Designing a minibinder for Listeria phage tail assembly chaperone G

The target is tail assembly chaperone G from a Listeria phage, or possibly one domain of it. Its site combines hydrophobic and polar side chains on helices with loops rich in polar and charged residues.

Target sequence: MIKIHLTNPKTGKKETFTQDYIKARYVRDGLKLNAEMTKEESDNLLVLEKGIDFIVTVMDNPKVTEDTILDGISNEEIWPLIGTVLRGVVYGQDEDESQEAGKQ

Starting binder, a helical protein of 70 residues: SELDYVEFIAEQVAEQNGATPEQAEELVREARDIVEEFRRTNSPAEVEAQLFRLALEIVRLLRRRLRASQ

Here is the predicted structure of the unmutated complex.
Amino acid sequence: MIKIHLTNPKTGKKETFTQDYIKARYVRDGLKLNAEMTKEESDNLLVLEKGIDFIVTVMDNPKVTEDTILDGISNEEIWPLIGTVLRGVVYGQDEDESQEAGKQ
Amino acid sequence: SELDYVEFIAEQVAEQNGATPEQAEELVREARDIVEEFRRTNSPAEVEAQLFRLALEIVRLLRRRLRASQ
């Protein structure tokens, strides 16, 4: 399960979004993000933009967009967020999260 | 693991820059050493939270070192 918290910029209230099913395509997308960051032309802006797009794709939720992430998370938390989602998708999904998400 | 992640990243840097097998092993070792040092000086939670940013810095460091050696 991937869980993120965004502050709604209009209300100031925190909203929580979850993704319980991590598709194999998200793992592929995460590996592509890793490859992108190793390219010579990469910079922090490009990696930030692709990291946010990765979160949007993984969450698969109409309320989780580039804008709601950019407006709903602080400068101190954006890099940890990207890293946590990426690792949770690519390296962490084969642990307790998948068992919790498997309950139906 | 954090070590598996940065080792993979170091291998990607080596491949993209035409490193020899010996150079690739050296880059992987350096990446591992950096993460192990970070793990000694930071909590497990901080390591998890900062790994992505650390990996970006590692990529740039390794790329520079490899080019200086070629």
């Amino acid at each position: 399960m991937i869980k993120i918290h965004l502050t709604n910029p209009k209300t100031g209230k925190k909203e929580t979004f979850t993704q319980d099913y991590i598709k194999a395509r998200y793992v592929r997308d995460g590996l592509k993000l890793n490859a992108e960051m190793t390219k010579e032309e990469s910079d922090n802006l490009l990696v930030l933009e692709k990291g946010i797009d990765f979160i949007v794709t993984v969450m698969d939720n109409p309320k989780v967009t580039e804008d709601t992430i950019l407006d709903g998370i602080s400068n101190e938390e954006i890099w940890p967020l990207i890293g946590t989602v990426l690792r949770g998708v690519v390296y962490g999904q084969d642990e307790d999260e998948s068992q919790e998400a498997g309950k139906q | 693991s954090e070590l598996d992640y940065v080792e993979f990243i170091a291998e990607q840097v080596a491949e993209q820059n035409g490193a020899t097998p010996e150079q690739a092993e050296e880059l992987v070792r350096e990446a591992r050493d950096i993460v192990e040092e970070f793990r000694r000086t930071n909590s497990p939670a901080e390591v998890e939270a900062q790994l992505f940013r650390l990996a970006l810095e590692i990529v740039r460091l390794l790329r520079r070192r490899l080019r200086a050696s070629q």

On the target, Met37, Val47, Trp79, Ile82 and Leu86 offer nonpolar surface, while Asn34, Thr38, Asn44, Arg87 and the loop from Lys39 to Ser42 offer hydrogen-bonding partners. All structures and outcomes here are computed predictions about the interface, not measurements. Each candidate is compared with the working design, the best so far, which is initially the starting binder.

Candidate 1 makes two swaps in binder helix 3, A49F and L51D. The starting binder cannot be placed reliably on the target, so what Ala49 and Leu51 touch is unknown. The prediction is reduced binding, and the pair is dropped. Aspartate's poor fit in helices may contribute, but the two effects cannot be separated.

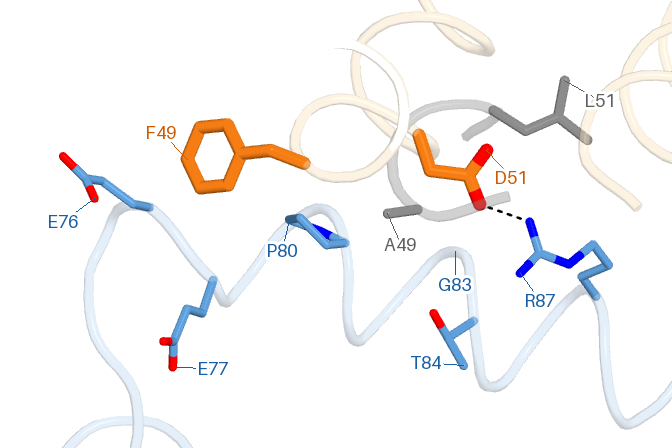
A49F and L51D, with old side chains in gray, new ones in orange, and target residues including Pro80, Thr84 and Arg87 in blue. In every panel, a dashed line is a polar contact in that particular model; the discussion ignores those that don't recur across predictions.

Candidate 2 changes the same leucine alone, with L51I. Introduced into the binder, it leaves predicted affinity about the same and is not kept. Placement stays uncertain, though isoleucine plausibly preserves enough of leucine's size and hydrophobicity.

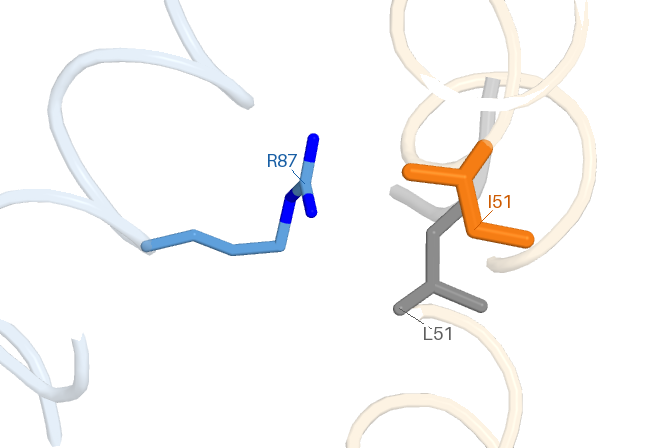
L51I with target Arg87.

Candidate 3 applies S1D to the binder's first residue, which lies in a loop and has no established partner. Think of it as neutral for predicted binding. A chain end may easily accommodate a charge, and Ser1 stays.

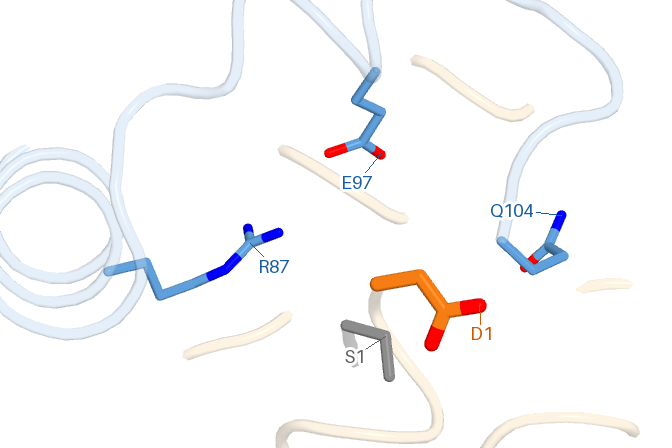
S1D with target Arg87, Glu97 and Gln104.

Candidate 4 tries F52H in helix 3, where the contacts of Phe52 are unresolved. Predicted affinity goes down, so phenylalanine remains. Histidine is smaller and more polar, which suggests that a large nonpolar ring is useful here.

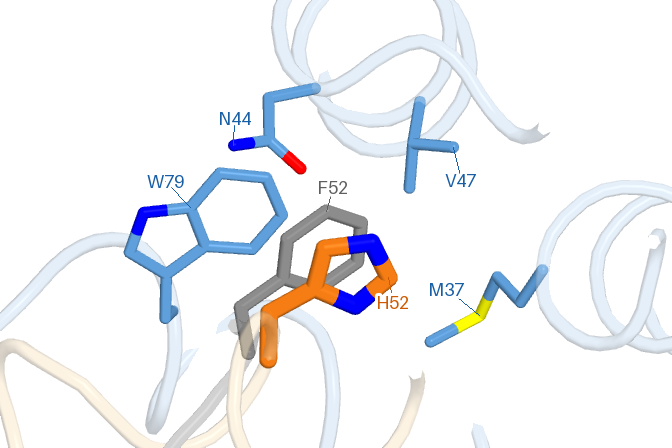
F52H with target Met37, Asn44, Val47 and Trp79, the old binder overlaid on the new pose.

Candidate 5 combines Y5F in helix 1 with L56N in helix 3, neither position having dependable contacts. Introducing them is expected to lower binding, and both are discarded. The cost could lie in the lost hydroxyl, the lost hydrophobic leucine, or both.

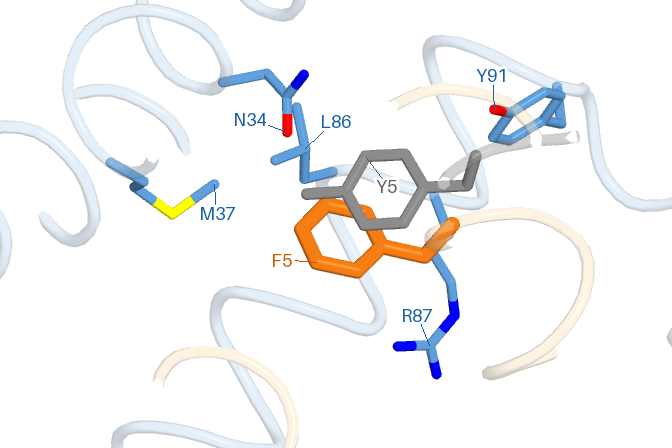
Y5F with target Asn34, Met37, Leu86, Arg87 and Tyr91.

Candidate 6 pairs Y5E with R63A in helix 3, again with the old partners unknown. The computed effect on binding is detrimental, and the pair is set aside. An aromatic ring and a positive charge vanish together, and no trustworthy structure shows which matters.

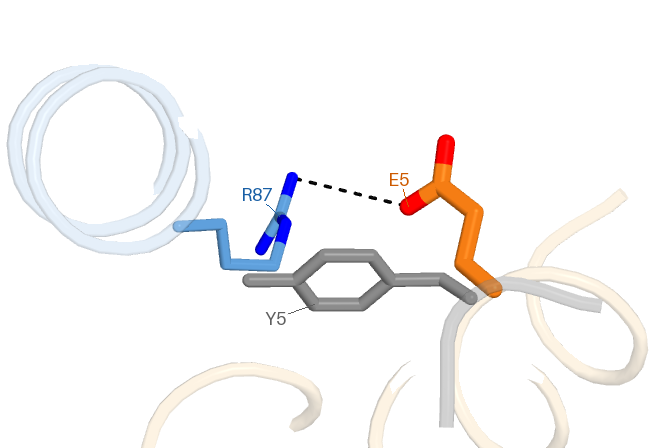
Y5E with target Arg87, the old binder overlaid on the new pose.

Candidate 7 uses Q12F and Q16L to replace two helix 1 glutamines whose partners are undetermined. The prediction is weaker binding, so both glutamines stay. One or both positions may prefer a polar side chain.

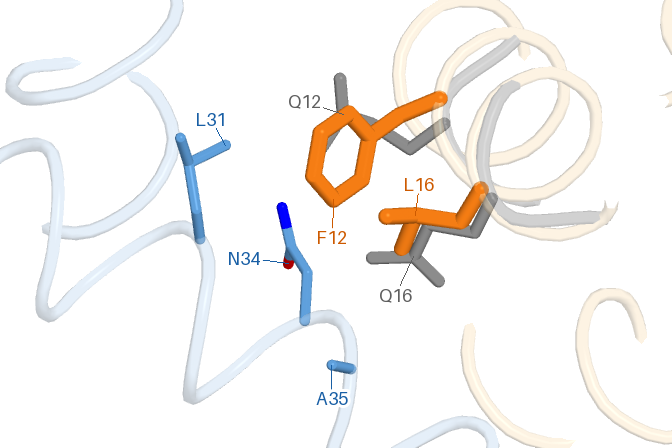
Q12F and Q16L with target Leu31, Asn34 and Ala35, the old binder overlaid on the new pose.

Candidate 8 adds a hydroxyl to the still unplaced Phe52, through F52Y. In the binder, this compromises predicted affinity and is rejected. Taken with histidine, it suggests that the position dislikes polar atoms in or on its ring.

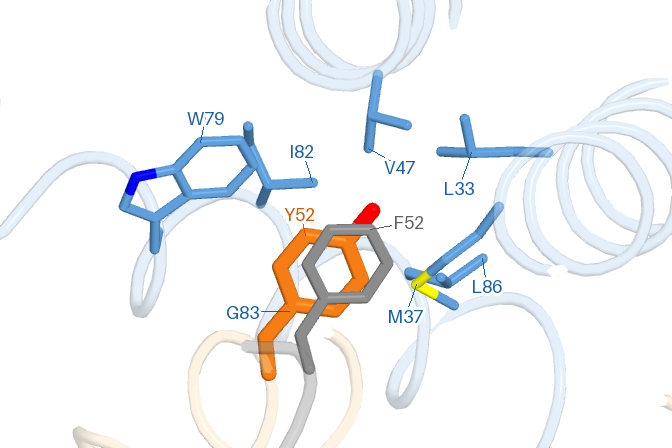
F52Y with target Met37, Val47, Trp79, Ile82 and Leu86.

Candidate 9 removes the side chain of Leu56, whose neighbors on the target are unclear, with L56G. Think of it as a predicted downgrade, so leucine stays. Glycine gives up nonpolar surface and tends to loosen helices, and either could be responsible.

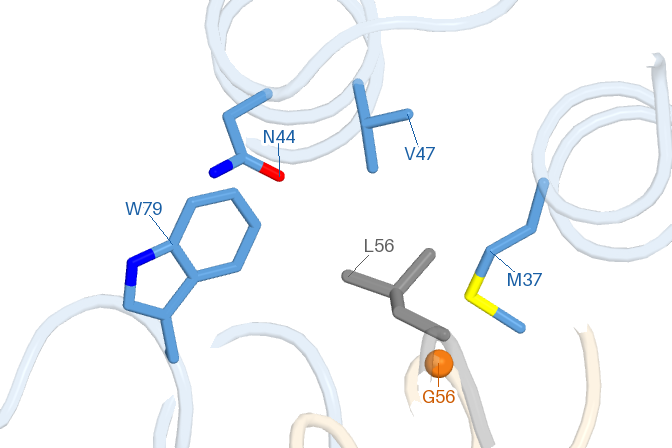
L56G with target Met37, Asn44, Val47 and Trp79.

Candidate 10 shortens two residues with no assigned contacts, through I9A in helix 1 and E48A in helix 3. Modelled affinity falls, and neither swap is retained. The loss of isoleucine's bulk or of glutamate's charge could account for it.

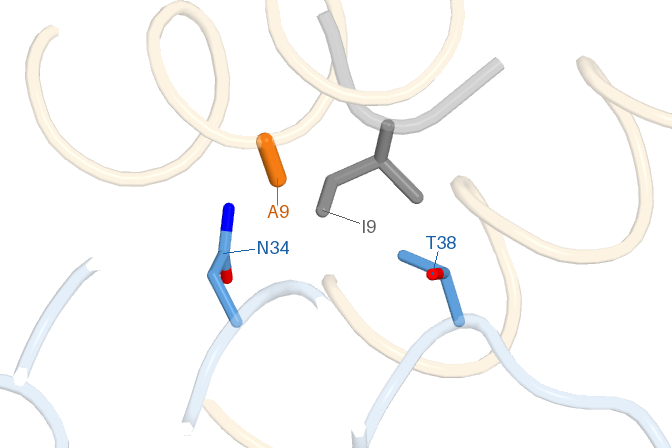
I9A with target Asn34 and Thr38.

Candidate 11 reverses a charge with E2K, at the start of helix 1, where contacts are likewise uncertain. Introducing it is expected to leave binding about as it is, and Glu2 remains. As with S1D, charge near this end seems to matter little.

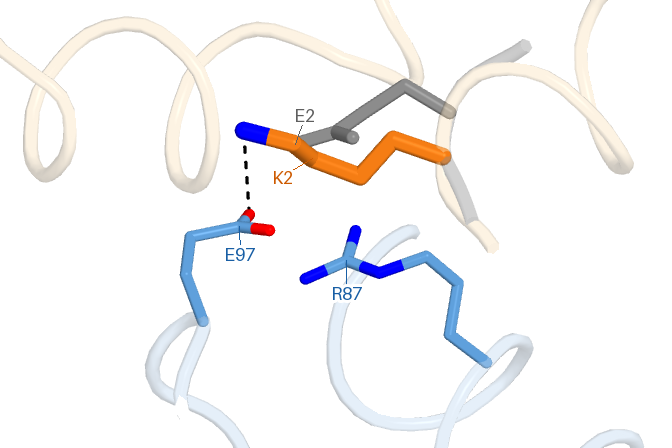
E2K with target Arg87 and Glu97.

Candidate 12 combines N17Y in helix 1 with R63K in helix 3, replacing two residues without established partners. The predicted effect on binding is favorable, and this becomes the working design. The binder now has a credible placement. Its Tyr17 rests against target Glu40, while its Lys63 hydrogen-bonds to target Ser42 and the backbone of Lys39. A broad ring and a compact ammonium group may hold this loop between them, although neither swap can be credited alone.

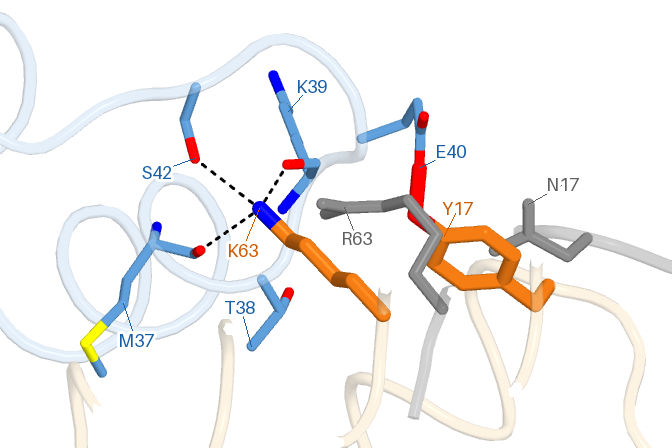
N17Y and R63K with target Met37, Thr38, Lys39, Glu40 and Ser42.

Candidate 13 makes E48D and R60N in helix 3. Glu48 has a backbone hydrogen bond to target Arg87, and Arg60 has no persistent contact. The prediction is enhanced binding, and both swaps join the working design. Asp48 keeps the backbone bond, and Asn60 gains a hydrogen bond to target Asn44. Elsewhere, binder Leu56 now meets Asn44 and Lys63 bonds to the backbone of target Ser42, while binder Leu51 loses touch with Arg87. The short amide at position 60 may let the helix settle closer, but its contribution is not isolated from that of E48D.

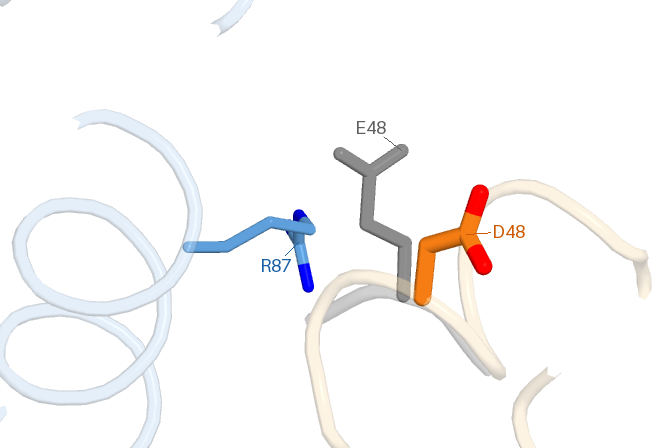
E48D with target Arg87.

Candidate 14 tries Y5F alone. Binder Tyr5 hydrogen-bonds to target Asn34 and lies against both Asn34 and Gln104. Introduced into the working design, the swap severely compromises predicted affinity, so tyrosine stays. Phe5 trades those contacts for packing against target Tyr91, and binder Lys63 loses its bond to the Ser42 backbone. Since only a hydroxyl is removed, its hydrogen bond probably positions the ring and helps seat the wider interface.

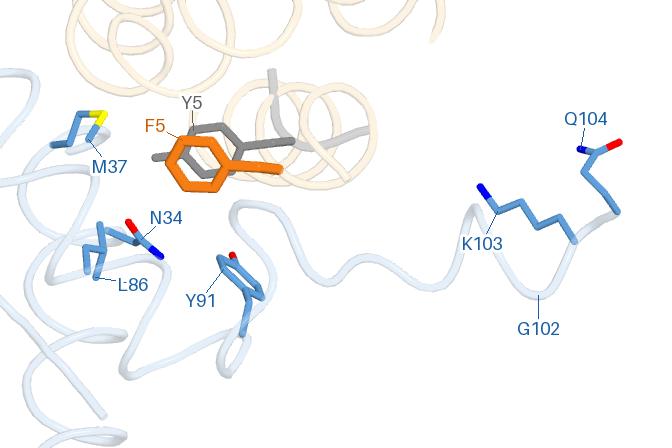
Y5F with target Asn34, Tyr91 and Gln104.

Candidate 15 uses N60H to replace the asparagine bonded to target Asn44. Think of this as a downgrade in predicted binding, which leaves Asn60 in place. His60 finds no lasting partner, and binder Leu56 parts from Asn44, although binder Ala55 gains contact with target Met37. Histidine, like arginine before it, may be too large or wrongly shaped to make the amide's bond.

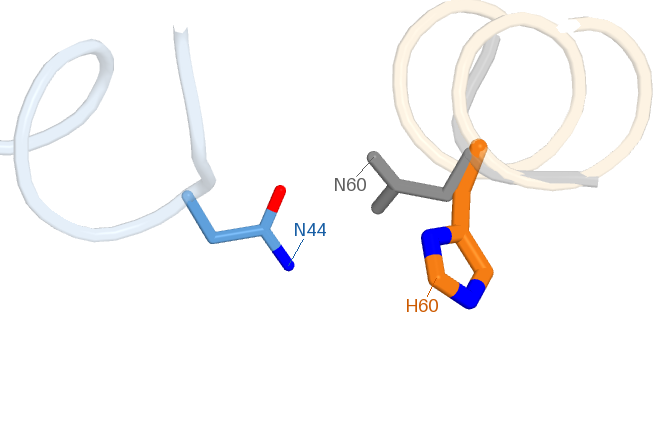
N60H with target Asn44.

Candidate 16 makes Q16N in helix 1, where Gln16 leans against target Lys39. Predicted affinity goes up, and the swap is kept. Asn16 hydrogen-bonds to both the side chain and the backbone of target Thr38. Removing one methylene apparently brings the amide to a suitable distance, offering bonds that the leucine tried earlier cannot form.

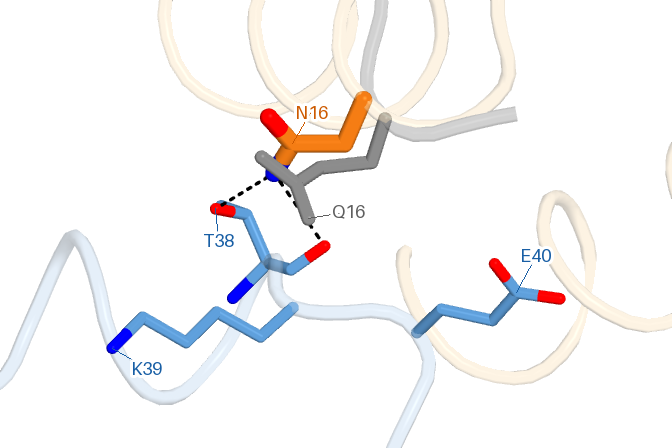
Q16N with target Thr38, Lys39 and Glu40.

Candidate 16 is the best design overall. It carries Q16N, N17Y, E48D, R60N and R63K, has a confidently modelled interface, and is predicted to bind far better than the starting binder.

Final sequence: SELDYVEFIAEQVAENYGATPEQAEELVREARDIVEEFRRTNSPAEVDAQLFRLALEIVNLLKRRLRASQ

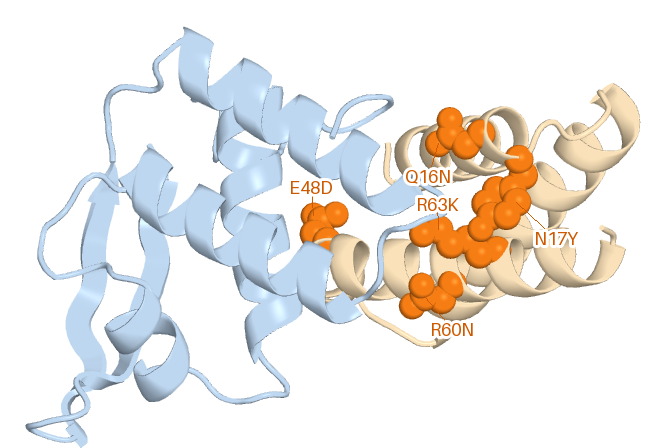
The final complex, with the target in pale blue, the binder in pale orange and the changed side chains as orange spheres.

The predictions favor a hydrophobic center on binder helix 3. In the final model, Phe52 nestles among target Met37, Val47, Trp79, Ile82, Gly83 and Leu86, and Leu56 covers target Met37, Asn44, Val47 and Trp79. Binder Val59, and Ile9 from helix 1, add packing against Met37. In hindsight, this arrangement may explain the losses with polar rings at position 52 and glycine at 56.

Around that center, the predictions favor polar groups of suitable reach: binder Tyr5 for target Asn34, Asn16 for target Thr38, Asn60 for target Asn44, and Lys63 for target Ser42 and the backbones of Met37, Lys39 and Ser42. Binder Tyr17 adds a ring against target Glu40 and Asp48 holds a backbone bond to target Arg87, though neither is tested alone. The swaps tried at binder positions 1 and 2 make little difference. For predicted binding, avoid making the center smaller or more polar, placing histidine at position 60, and above all removing the hydroxyl of Tyr5.